Student: A glycine in one of the target's loops has no side chain to offer, yet the binder rests an aromatic ring against it. The target is a Sphingomonas cellulose synthase, possibly just one domain.

Target sequence: MNAMSEWSTDNATETTAASLLLGSIVAEVGGGATTAQRRAFFRAVGARIAGAHPVGDAQDIAALATSINRLWREHDCGEVRFELAEDGLLITHTGFARRLAPILGGATEKTLRPLLEGAYDAWLHTLGSGADLTTRTLWWSDTEARLKHGR

The starting minibinder, 85 residues long: GETLAEKFKKLLEKLGLEDLIEYIRRKGDDELADKVREAFRSGDEEALHKVFLEIFRNYADYPHPNGSEAFFEFLRLAEERPKSR

Predicted complex (target, then binder):
């Protein structure tokens, strides 16, 4: 809703129109869909983002993070870091909701959680994770999402 | 201790080297199948790393009980590689 930034919401004029449309689209989806349908839809949105921004020939986790962060920084969507755990890949994404939470309000987590799950799931499957591995959110806050790709 | 190349070779054995090569050949990818066999024979670290990238990118559907653990172990080993070469 409110577009507070270092510079006004005008850059903002297009951001304001985009924010109006995004908020309205998300509200319309939420009004007509079950929780499961909403989750599936936003996971698909995440997968589409990942498909449009392939991670190319990343050869290790550091290169993967660099490639994905080029996208996130370009769109002011925060940044990600990865940590290998014994049973999976831990994914920490800071700042994803910063510009979007004012627009999405109460729908923020319900929209952005599955979206991030879908994006990281798609990127990691492209790199060769098996079909039995999935990406799930471990916890969500206003400033940080923690996810895990594993069984 | 154990060299990185030795760890990569053990990882190929954990996936069933001969079964993996035959799977790749059955999919029509004789070039990669030959590269996997040669990388294993030579023990060249760079070649081993590259064949793992191709295997995971193209044959993640290879059915093996160790496949998912091997993916994470590969990622771990790839992080151990020297950065400048």
């Amino acid at each position: 809703m409110n577009a507070m930034s270092e510079w006004s919401t005008d850059n903002a004029t297009e951001t304001t129109a985009a924010s109006l449309l995004l908020g309205s689209i998300v509200a319309e989806v939420g009004g007509g869909a079950t929780t499961a349908q909403r989750r599936a839809f936003f996971r698909a949105v995440g997968a589409r983002i990942a498909g449009a921004h392939p991670v190319g020939d990343a050869q290790d986790i550091a290169a993967l993070a660099t490639s994905i962060n080029r996208l996130w920084r370009e769109h002011d969507c925060g940044e990600v870091r990865f940590e290998l755990a014994e049973d999976g890949l831990l994914i920490t994404h800071t700042g994803f909701a910063r510009r979007l939470a004012p627009i999405l309000g109460g729908a923020t987590e319900k929209t952005l959680r599955p979206l991030l799950e879908g994006a990281y799931d798609a990127w990691l499957h492209t790199l060769g994770s098996g079909a039995d591995l999935t990406t799930r959110t471990l916890w969500w806050s206003d400033t940080e999402a923690r996810l895990k790709h594993g069984r | 201790g154990e060299t990185l190349a030795e760890k990569f070779k053990k990882l190929l054995e954990k996936l069933g080297l001969e079964d993996l090569i035959e799977y790749i050949r059955r999919k029509g990818d004789d070039e990669l199948a030959d590269k996997v066999r040669e990388a294993f024979r030579s023990g060249d670290e760079e070649a081993l790393h590259k064949v793992f990238l191709e295997i995971f990118r193209n044959y993640a559907d290879y059915p093996h009980p160790n496949g998912s653990e091997a993916f994470f172990e590969f990622l771990r080993l790839a992080e151990e590689r020297p950065k400048s070469r």

How do they fit together?

Tutor: Every structure and outcome here is a computer prediction, with no laboratory measurement behind it. That glycine is the target's Gly128. The site also includes a loop from Gly56 to Asp60 and hydrophobic residues such as Ile61, Leu84 and Leu133. The binder meets them mainly with its fourth and fifth helices. Each mutant makes one swap in the best binder so far, which we call the reference.

Student: Does isoleucine in place of Phe71, which lies against the target's Gly128 and Ser129, make the binder stick better?

Tutor: No, it makes predicted binding worse. The mutant has no reliable placement on the target. A branched side chain probably covers this stretch of backbone less well than a flat ring.

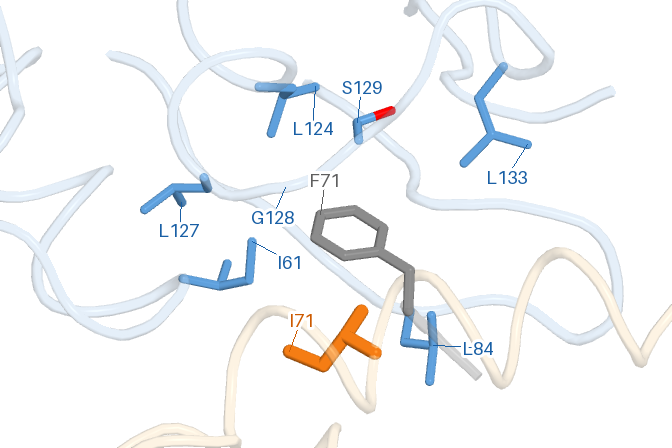
Isoleucine in place of Phe71, with the old side chain gray, the new one orange, and target residues including Leu127, Gly128 and Ser129 blue. These views use one predicted model apiece and draw its polar contacts as dashes; a bond that most other predictions lack is treated as absent in the text.

Student: Ala78 only grazes the target's Gln59 and Asp60. Should phenylalanine in its place bind worse than the reference?

Tutor: Yes, it is expected to bind worse. No dependable arrangement emerges, and there may be too little room for a ring beside that loop.

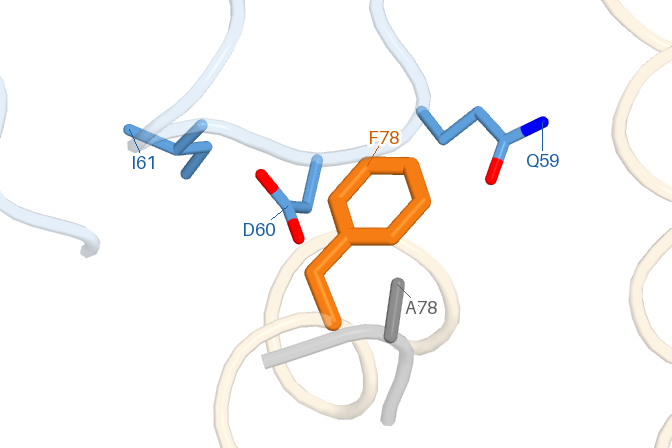
Phenylalanine in place of Ala78, overlaid on the earlier pose beside target Gln59, Asp60 and Ile61.

Student: Back at the target's Gly128 and Ser129, does tyrosine in place of Phe71 favour binding or disfavour it?

Tutor: The prediction disfavours it, and the docking is uncertain. The ring survives, so the added hydroxyl may be unwelcome among the nearby hydrophobic side chains.

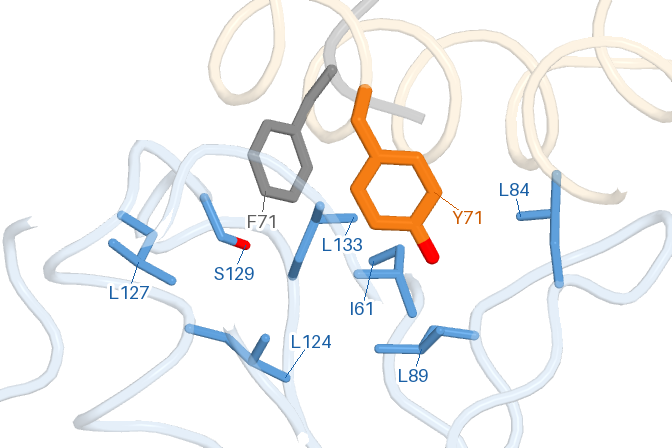
Tyrosine in place of Phe71, with target Ile61, Leu84, Leu124 and Leu133.

Student: Ser68 hydrogen-bonds to the target's Asp132 and touches Leu133. Does valine in its place help or hurt?

Tutor: Neither, as computed, so the reference stays. The binder sits differently, with Val68 against the target's Gln59 and Leu127. That shift makes it hard to judge what the serine's hydrogen bond is worth.

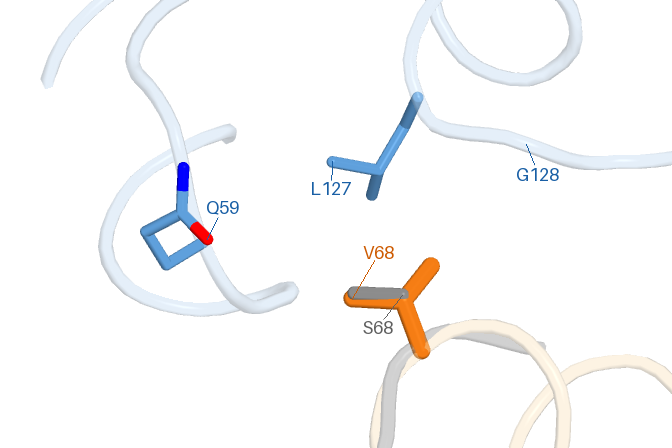
Valine in place of Ser68, with the old binder overlaid on the new pose near target Gln59, Leu127 and Gly128.

Student: Phe56 just brushes the target's Leu127 and Gly128. Does valine in its place improve binding?

Tutor: No, predicted binding is far worse, with no trustworthy pose. Such light contact hardly explains that. Perhaps the ring supports the binder's own fold.

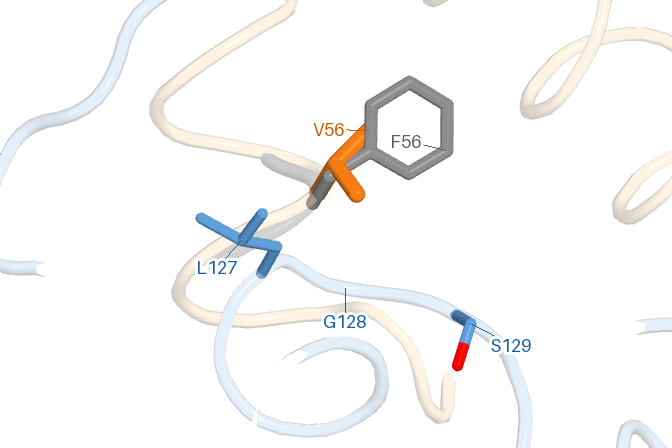
Valine in place of Phe56, overlaid on the earlier pose near target Leu127, Gly128 and Ser129.

Student: Should glutamate in place of Phe56, at that same glancing contact, bind worse than the reference?

Tutor: Yes, far worse by prediction, and again the placement is unresolved. Losses with both a small hydrophobic residue and a charged one suggest that this position needs nonpolar bulk.

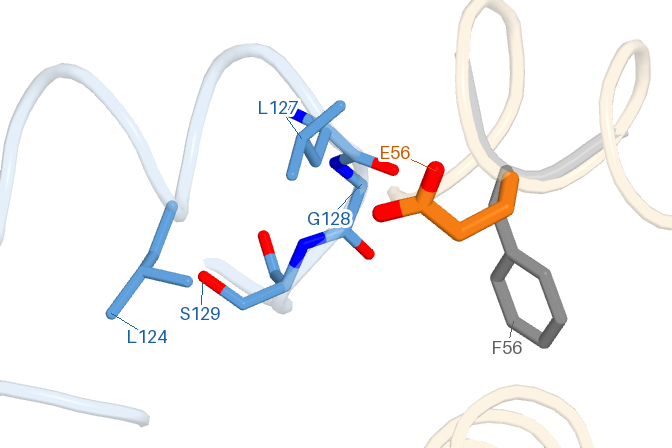
Glutamate in place of Phe56, overlaid on the earlier pose near target Leu124, Leu127 and Gly128.

Student: Pro82 has no lasting contact with the target. Does arginine in its place favour binding or disfavour it?

Tutor: It strongly favours modelled binding, and this mutant becomes the reference. Arg82 lies against the target's Asp60 and Ala62, and the binder's Phe72 reaches target Gly150. The binder's Glu79 leaves the like-charged Asp60, also losing a hydrogen bond to the backbone of target Ile61. A positive charge plausibly suits this acidic spot, and removing proline may steady the helix.

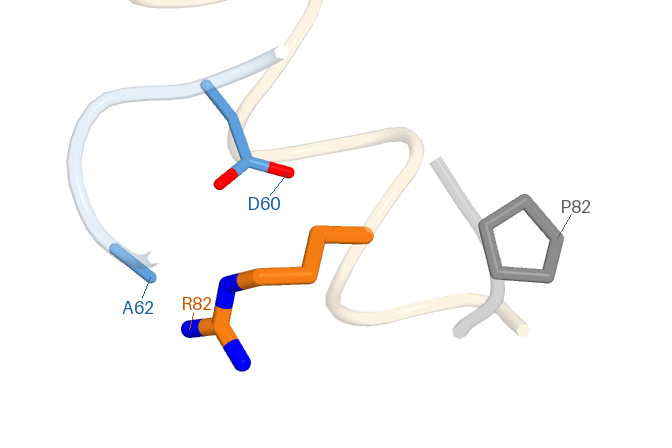
Arginine in place of Pro82, with the old binder overlaid on the new pose beside target Asp60 and Ala62.

Student: Phe72 now touches the target's Gly88, Leu133, His149 and Gly150. Does leucine in its place help or hurt?

Tutor: It helps in the prediction, so Leu72 joins Arg82 in the reference. Leucine keeps only Gly88 and Leu133, while the binder's Glu79 gains packing against target Ile61. The smaller side chain may let the helix settle more comfortably, despite touching less.

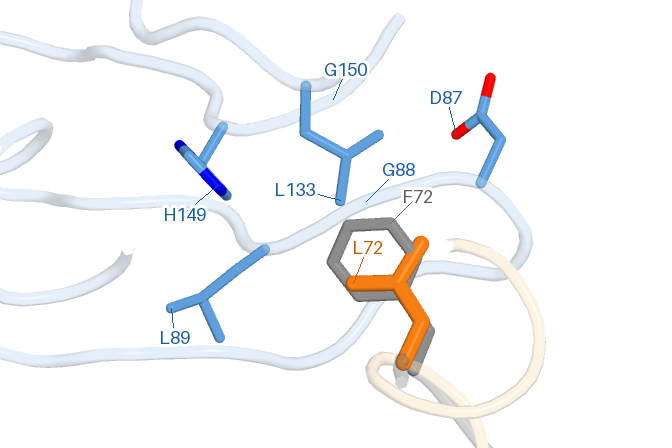
Leucine in place of Phe72, with target Gly88, Leu133, His149 and Gly150.

Student: Does threonine in place of Leu72, against the target's Gly88 and Leu133, make the binder stick better?

Tutor: No, computed binding is much worse, and no convincing complex appears. Threonine is probably too short and polar for a surface that leucine and phenylalanine both cover.

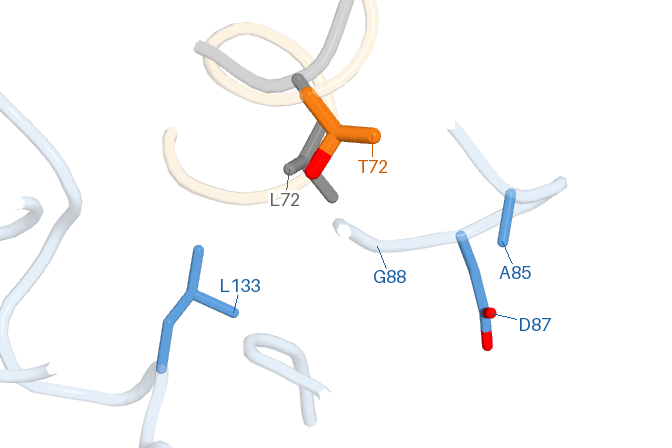
Threonine in place of Leu72, with target Ala85, Asp87, Gly88 and Leu133.

Student: Leu53 rests on the target's Gln59. Should the mutant with arginine in its place bind worse?

Tutor: Yes, it is predicted to be worse than the reference. Yet Arg53 keeps Gln59 and hydrogen-bonds to the target backbone at Gly56 and Ala58, while the binder's Arg57 gains a salt bridge to target Asp57. The binder's Ala78 does lose contact with Asp60. The contacts leave the decline unexplained, though new polar bonds may not repay the cost of shedding water.

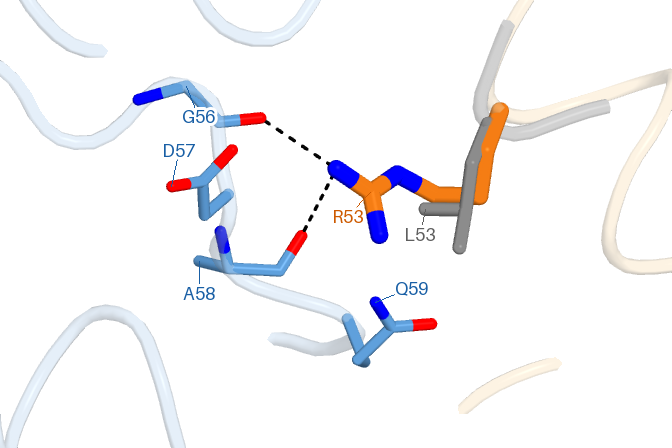
Arginine in place of Leu53, with target Gly56, Asp57, Ala58 and Gln59.

Student: Does isoleucine in place of Arg82, which meets the target's Asp60 and Ala62, favour binding or disfavour it?

Tutor: The prediction heavily disfavours it. Ile82 touches Asp60 but misses Ala62, and the binder's Ala78 comes away from Asp60. This suggests that arginine contributes reach or charge beyond simply replacing proline.

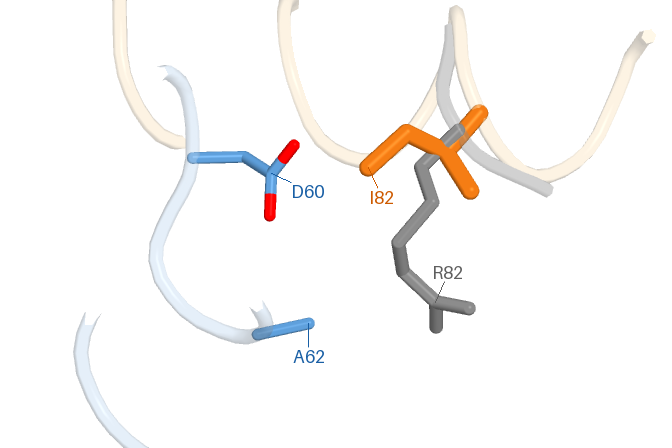
Isoleucine in place of Arg82, with target Asp60 and Ala62.

Student: Ala60, in a binder loop, sits against the target's Gly128. Does phenylalanine in its place help or hurt?

Tutor: It hurts modelled binding. The ring keeps Gly128 and adds target His125, so lost contact is no explanation. The loop may accommodate a small residue more easily.

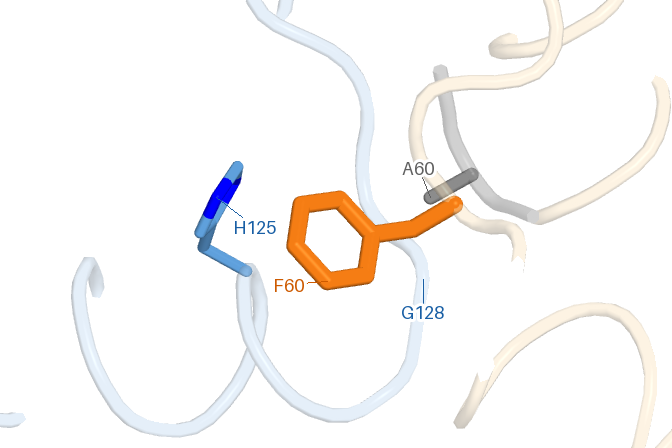
Phenylalanine in place of Ala60, with target His125 and Gly128.

Student: Leu75 nestles against the target's Ile61 and Leu84. Does histidine in its place strengthen binding?

Tutor: No, binding is expected to be far worse. His75 touches the same pair, but the binder's His49 loses packing against target Gln59, and its Ala78 and Arg82 both lose Asp60. A polar ring probably fits this hydrophobic patch badly and disturbs the surrounding interface.

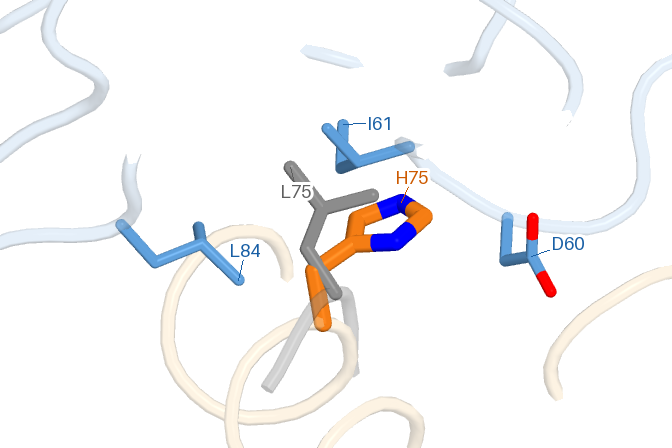
Histidine in place of Leu75, with target Asp60, Ile61 and Leu84.

Student: Gly67 makes no consistent contact with the target. Should tyrosine in its place bind worse than the reference?

Tutor: No, it is predicted to bind better, and the swap is carried forward. Tyr67 hydrogen-bonds to the backbone of target Gly128 and lies against Gly130. Glycines leave their backbone accessible, which likely suits a flat ring bearing a hydroxyl.

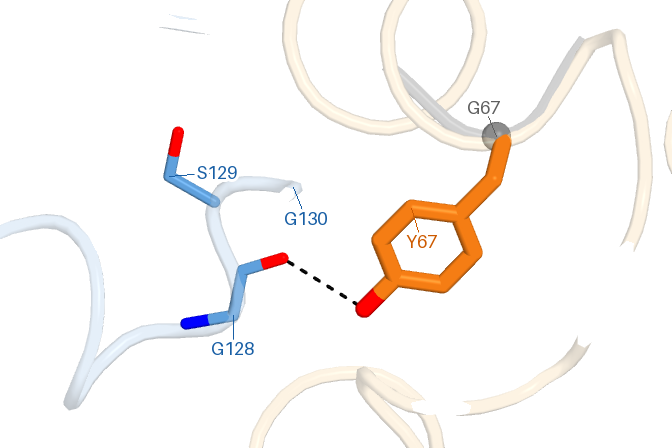
Tyrosine in place of Gly67, with target Gly128, Ser129 and Gly130.

Student: With that tyrosine on the target's Gly128 and Gly130, does alanine in place of Tyr67 favour binding or disfavour it?

Tutor: It disfavours computed binding. Ala67 keeps neither contact. Alanine suits helices well, so tyrosine's advantage probably comes from reaching the target, beyond any stiffening gained by replacing glycine.

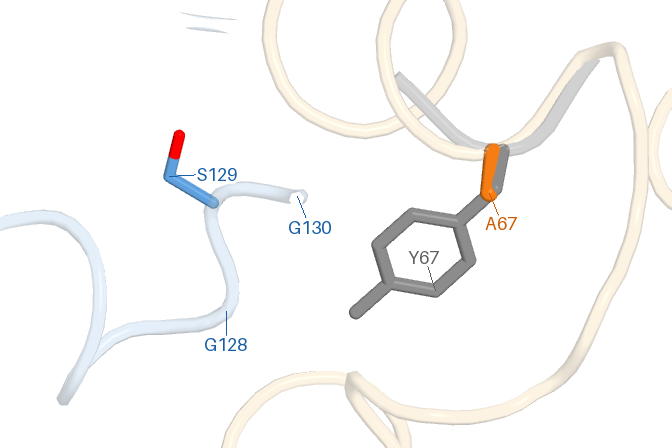
Alanine in place of Tyr67, with target Gly128, Ser129 and Gly130.

Student: Does proline in place of Leu72, the partner of target Gly88 and Leu133, help or hurt?

Tutor: It hurts badly in the prediction, leaving no credible bound arrangement. Proline cannot donate a backbone hydrogen bond and likely distorts the helix that carries much of the interface.

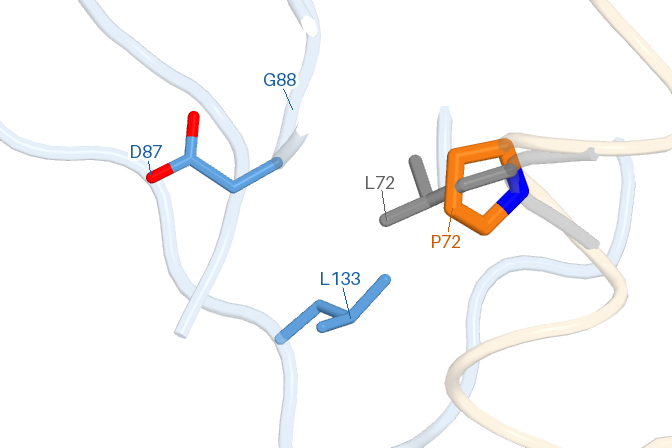
Proline in place of Leu72, overlaid on the earlier pose near target Asp87, Gly88 and Leu133.

Student: Which design comes out best overall?

Tutor: The one with tyrosine in place of Gly67, leucine in place of Phe72 and arginine in place of Pro82. It is predicted to bind far better than the start, with a confidently modelled interface.

Its sequence: GETLAEKFKKLLEKLGLEDLIEYIRRKGDDELADKVREAFRSGDEEALHKVFLEIFRNYADYPHPNYSEAFLEFLRLAEERRKSR

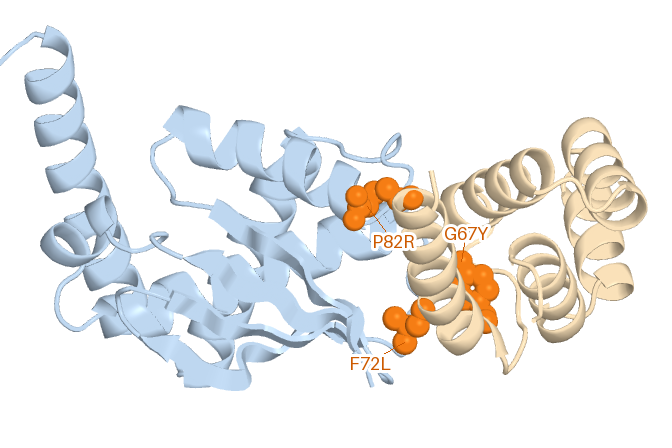
The whole final complex, with the target pale blue, the binder pale orange, and side chains that differ from the start as orange spheres.

Student: So what does this target want from a binder?

Tutor: The predictions favour an unbroken helix with a hydrophobic face: Phe71 against the target's Leu127 to Ser129, Leu72 against Gly88 and Leu133, and Leu75 against Ile61 and Leu84. Flanking that face, they favour tyrosine at 67 for the glycine-rich loop and a long, positive arginine at 82 near the target's Ala62. Elsewhere in the binder, they prefer leucine at 53, a bulky ring at 56 and small alanines at 60 and 78.

The binder's His49, Arg57 and Arg76 hydrogen-bond to target backbone, and its Glu79 touches Ile61 and Leu84, though no swap tests these. Ser68 bonds to the target's Asp132, but valine fares about as well in a different pose.

The predictions argue against polar residues on the hydrophobic face, proline within the helix, and rings where those alanines sit. Extra contacts alone are no reason to keep a swap, since arginine at 53 and phenylalanine at 60 both add them while weakening predicted binding.